# Side-chain edits in a minibinder against a peptidyl-prolyl isomerase

The target was a peptidyl-prolyl cis-trans isomerase.

Target sequence: MTNERTKPEFDAPQGPAPSDLVIRDIEVGDGAEAKPGDTVTVHYAGVEYESGEEFDSSWGRGESIQFPLRGLIQGWQDGIPGMKVGGRRELVIPPHLAYGPAGGHFLGGKTLIFIIDLLAVG

Starting binder: SLRERIYKLFPPLSPDFDDPEELEEFIRLLRANVERFMEKMGMSEEEKRELRRALDKYVEELRQ

Structure prediction before any mutation:
Amino acid sequence: MTNERTKPEFDAPQGPAPSDLVIRDIEVGDGAEAKPGDTVTVHYAGVEYESGEEFDSSWGRGESIQFPLRGLIQGWQDGIPGMKVGGRRELVIPPHLAYGPAGGHFLGGKTLIFIIDLLAVG
Amino acid sequence: SLRERIYKLFPPLSPDFDDPEELEEFIRLLRANVERFMEKMGMSEEEKRELRRALDKYVEELRQ
């Protein structure tokens, strides 16, 4: 039988954007645990909190990504450690932990919601 | 545009290194990940060239 994961669905967020990182486990994995600074392999999808519009997804390309946590936005550096391989986690990331204030990065000033599947550590 | 694809392909990237050696190592890793991605996706040589130009611009901005 296949053990295929599918692209997550996002619920419309309710209320004002949170001022700090919000972490919610959708599924808890049973594999290796990610630690600060680890290189991780993930699938992810991301939407803007206010509009609900998707800005990127690895699922649409059919290809996970692999990066060291140290080079990723602070919300991922703070929010991914403690995940275990096989898990799915939602991160709601305010601008100061993502791309900073408006006027810089095209996602600057935005609160982002990522759902991240941890596929491997190392 | 394909240029914007770097920013959207890897939105979680946020290198903010004080140490130039760390920045250059991150850049090397970033380039390696992009090359692997292009091979996995089966991109044409034209598409790869466009994405590499976008990446070069992004790297140039990181070094400033």

All structures and binding outcomes here were predicted by computation, and none came from an assay.

## The binder's loop and its flanks

The first variant carried P11S, in the binder's loop. The proline lay against target Y44 and D56, its backbone hydrogen-bonded to target Y99. Think of P11S as a large upgrade to predicted binding; this variant became the parent. The serine kept the Y99 bond, sat against target F55 and D56, and hydrogen-bonded to D56 through both backbone and side chain. Proline has neither an amide hydrogen nor a hydroxyl to offer an aspartate, which probably explained the gain.

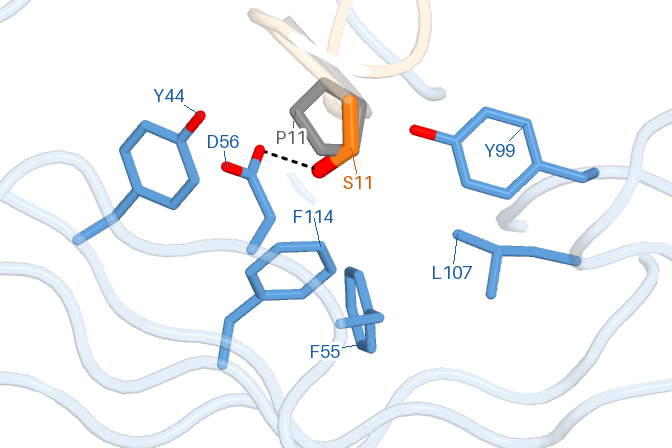
P11S, with the old side chain gray, the new one orange, and target residues including F55, D56 and Y99 blue. Throughout, dashed lines are the polar contacts of just the one model drawn; some don't hold up in repeat predictions, and the text doesn't count them.

Farther along the loop, D16N replaced an aspartate that only grazed target R70. The variant kept about the same predicted affinity and was not carried forward. The asparagine was just as peripheral, so the charge apparently mattered little.

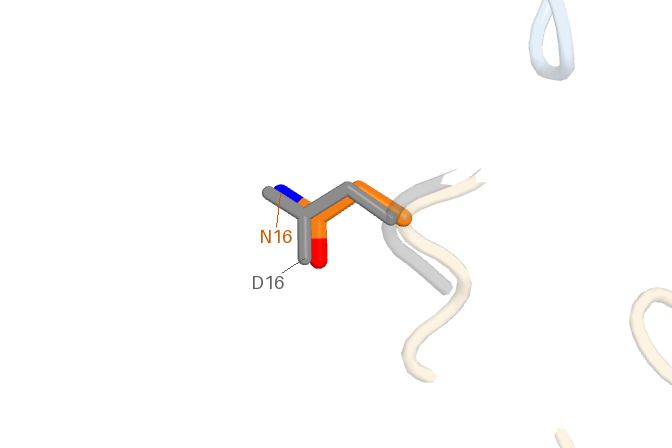
D16N, with no target residue near enough to be drawn.

Next came S11T, L13F and L29E. The serine bonded to target D56 and Y99, while binder L13 touched target F67, and L29, on helix 2, touched target P68. When it came to this combination, predicted binding got far worse. The binder could not be placed reliably. Crowding in the loop or a new charge beside P68 could have been responsible.

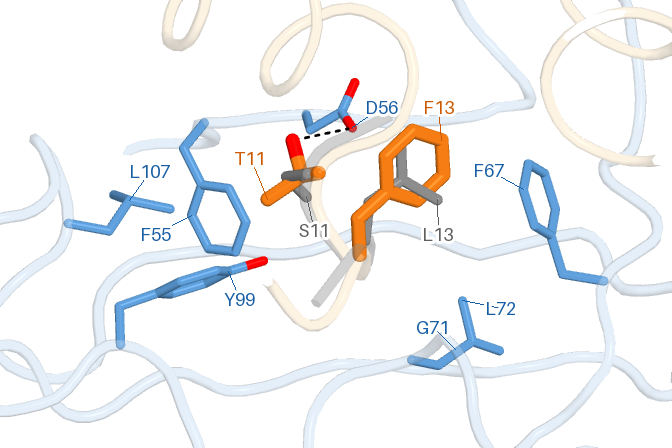
S11T and L13F, with target residues including D56, F67 and Y99.

Another variant combined L9W, L13P and L30I. Binder L9, on helix 1, touched target R61 and bonded to it through the backbone, while the other two leucines met target F67. With these edits on board, modelled engagement was severely impaired, and no convincing complex emerged. Proline may have distorted the loop, though its effect was not isolated.

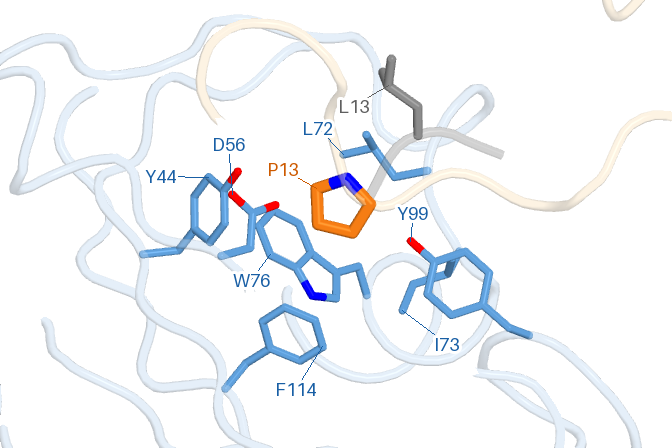
L13P, with target residues including L72, I73 and W76.

K8V, L9Q and S14N were tried together. The lysine rested on target F106 and the leucine on target R61; the serine made a main-chain hydrogen bond with target G71 and touched L72 and I73 beside it. The set amounted to a large downgrade in predicted binding. The backbone bonds survived, but the valine only brushed the target, the asparagine lost L72, and neither binder Q9 nor F10 packed against R61. Thinner packing in several places was a plausible cause.

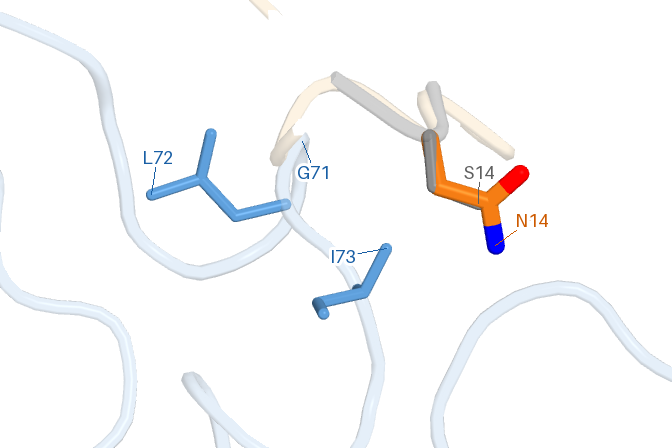
S14N beside target G71, L72 and I73.

## Aromatic contacts and the helices

F10S, R36E and M41Y spanned the loop and helix 2. Binder F10 nestled against target R61, I65 and F67, binder R36 formed a salt bridge with target E63, and binder M41 touched R61. This variant lost a great deal of predicted affinity and had no dependable bound structure. Removing the ring and placing an acid opposite E63 both looked costly, but their shares could not be separated.

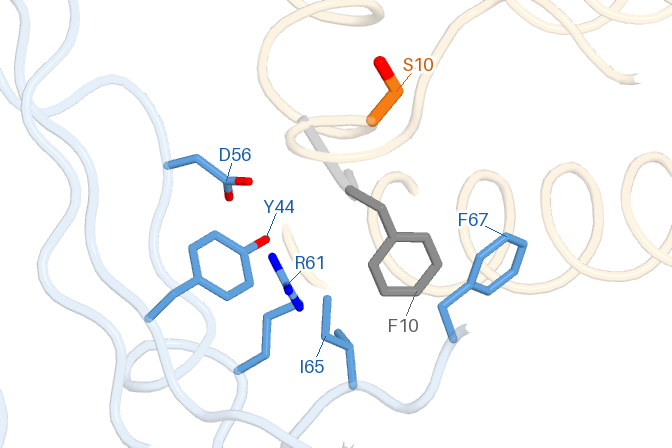
F10S, with target residues including R61, I65 and F67.

F17G, made alone, removed a loop ring that lay across target R70 and G71. Here, computed binding got much worse, and the binder's placement became uncertain. Glycine presumably both gave up that packing and loosened the loop.

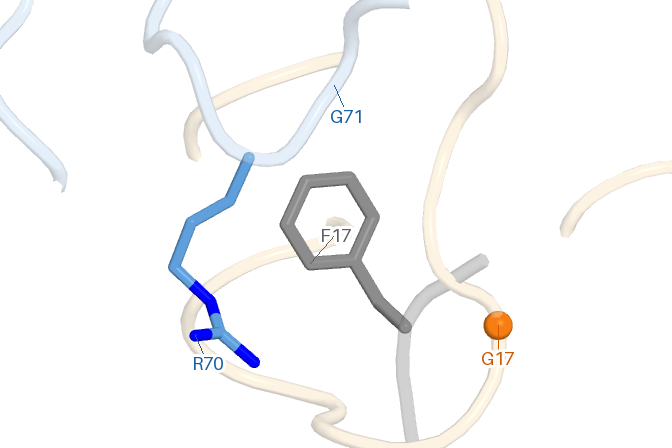
F17G beside target R70 and G71.

Y7F, S11K and R36K changed the tyrosine touching target F106, the serine bonded to target D56, and the arginine paired with target E63. Once the binder took these on, its predicted engagement was impaired. Binder K11 reached F106 and kept the backbone bond to target Y99, but no longer bonded to D56. Binder F7 and K8 lost their hold on F106, and K36 touched E63 without a salt bridge. The missing D56 bonds were a likely contributor, given what P11S had shown.

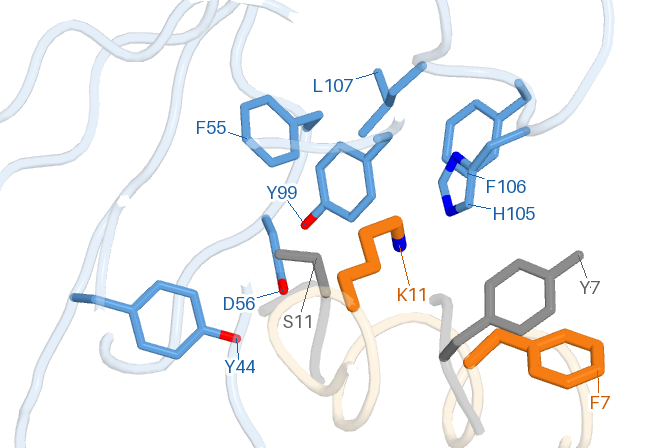
S11K and Y7F, with target residues including D56, Y99 and F106.

L2P and E21K were then combined with D16N. Neither binder L2, on helix 1, nor E21, on helix 2, had a steady partner, and D16 merely skimmed target R70. Think of the trio as an upgrade to predicted binding; it became the parent. The new residues made no closer contact, although binder L29 picked up target Q66 and binder L9 stopped packing against target R61. The contacts did not explain the gain.

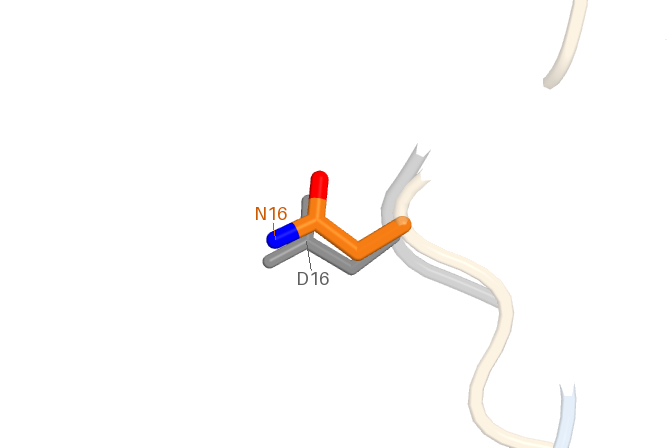
D16N in this combination, with no target residue close enough to show.

## Around target F67 and the neighboring pocket

Y7N, L9Y and L13K altered a tyrosine now resting on target H105, a leucine whose backbone bonded to target R61, and the leucine against target F67. The variant lost much of its predicted affinity, and no reliable arrangement of the complex was found. A charged lysine would suit that aromatic surface poorly, though the other edits may have contributed.

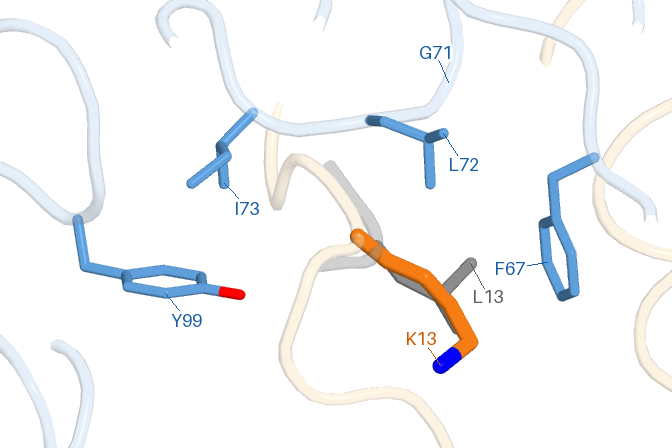
L13K, with target residues including F67, G71 and L72.

L13I alone exchanged the same leucine on target F67 for its isomer. In this case predicted binding got better, and the variant became the parent. The isoleucine still touched F67, with no new partner. Branching nearer the backbone may have improved the fit or steadied the loop.

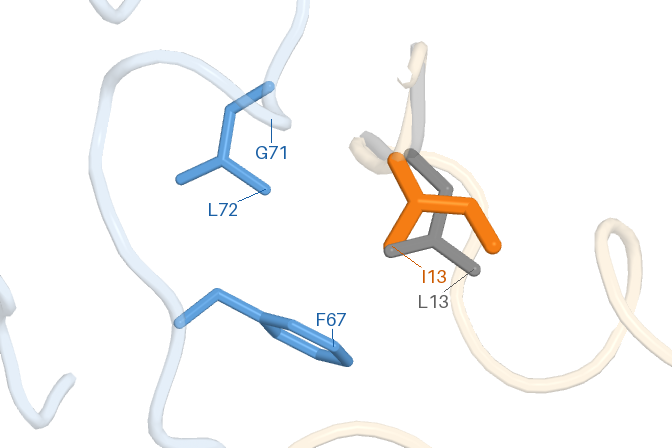
L13I beside target F67, G71 and L72.

Y7S, L9E and R36K revisited the contacts with target H105, R61 and E63, respectively. With these edits, modelled engagement was roughly preserved, and the parent stayed. The serine let go of H105, but the glutamate kept the backbone bond, the lysine this time held the salt bridge, and binder M41 met R61. The original side chains thus seemed replaceable, at least together.

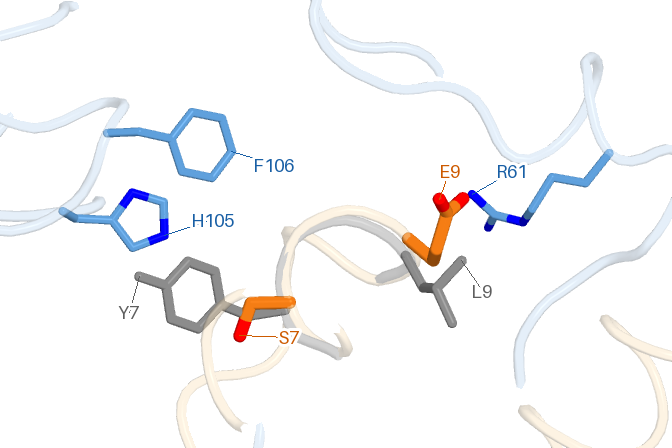
L9E and Y7S, with target R61, H105 and F106.

K8E, P12M and F37A followed. Binder K8 touched target F106 and binder F37 touched target R61, while the proline sat against target Y44 and W76 and shared a main-chain bond with target I73. The set was about neutral for predicted binding and was not kept. The methionine retained the proline's contacts, reached target I65 and L72, and added a backbone bond to target Y99. The glutamate lost F106 and the alanine scarcely reached R61, where binder L9 and M41 now packed. Gains and losses may have cancelled.

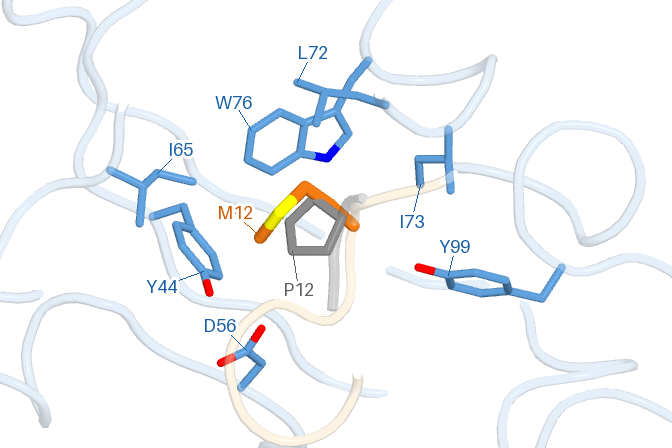
P12M, with target residues including Y44, I65, L72 and W76.

F10V shrank the loop residue lying against target R61, I65 and F67. The F10V variant lost predicted affinity. Of those partners, valine reached only F67. Binder L29 and F37 made extra contacts nearby, but these apparently could not replace a ring spanning the whole patch.

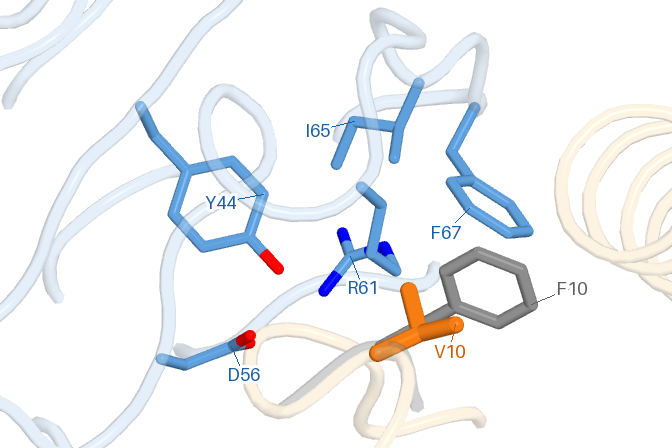
F10V, with target residues including R61, I65 and F67.

I13V trimmed one carbon from the side chain on target F67. When it came to this edit, computed binding got worse. Valine still touched F67 and branches at the same point as isoleucine, so branching alone seemed insufficient; the extra volume probably mattered too.

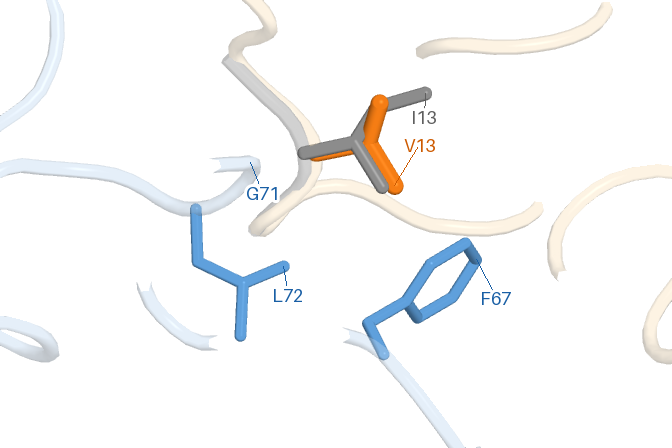
I13V beside target F67, G71 and L72.

L9Y, F10Q and K40F changed the leucine backbone-bonded to target R61, the ring on target R61, I65 and F67, and a helix 2 lysine touching target G62. When the binder took these on, its expected engagement was greatly impaired. The tyrosine kept the backbone bond and the new phenylalanine added R61, but the glutamine held only F67, and binder K8 lost target F106. Losing the ring at position 10 was a likely cause, in line with F10V, though not isolated here.

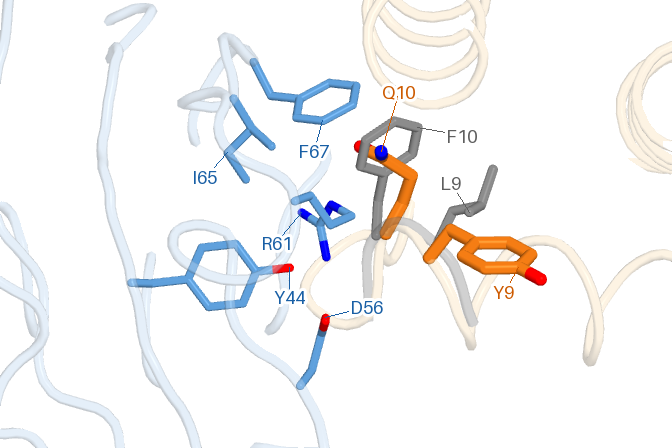
F10Q and L9Y, with target residues including R61, I65 and F67.

## The whole interface

The best design carried L2P, P11S, L13I, D16N and E21K, and was predicted to bind far better than the start, with a confidently modelled interface.

Final binder: SPRERIYKLFSPISPNFDDPKELEEFIRLLRANVERFMEKMGMSEEEKRELRRALDKYVEELRQ

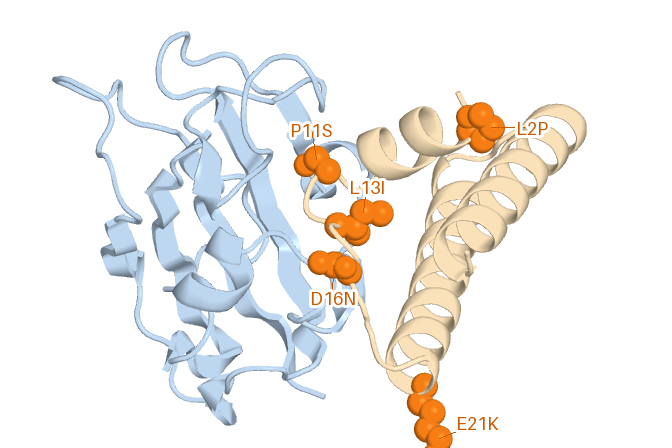
The final complex, with the target pale blue, the binder pale orange, and side chains that differ from the start as orange spheres.

The predictions favored a binder anchored by its loop, from positions 10 to 17. They preferred phenylalanine at 10 across target R61, I65 and F67, serine at 11 for hydrogen bonds to target D56, isoleucine over leucine or valine at 13 against target F67, and phenylalanine at 17 over target R70 and G71. Position 12 placed a nonpolar side chain against target Y44 and W76, either proline or, in one combination, methionine. Main-chain bonds from binder positions 12 and 14 to target I73 and G71 completed the anchor.

Helix 2 supported the loop, with binder F26, L29, L30 and N33 covering target Q66 to P68, and binder E22 and R36 forming salt bridges to target R70 and E63. Binder positions 7, 8, 9, 36 and 37 tolerated change in some combinations. The clearest things to avoid were smaller side chains at 10, 13 and 17. Polar residues at 10, threonine or lysine at 11, phenylalanine, proline or lysine at 13, and asparagine at 14 also accompanied weaker predicted binding, although each was seen only alongside other edits.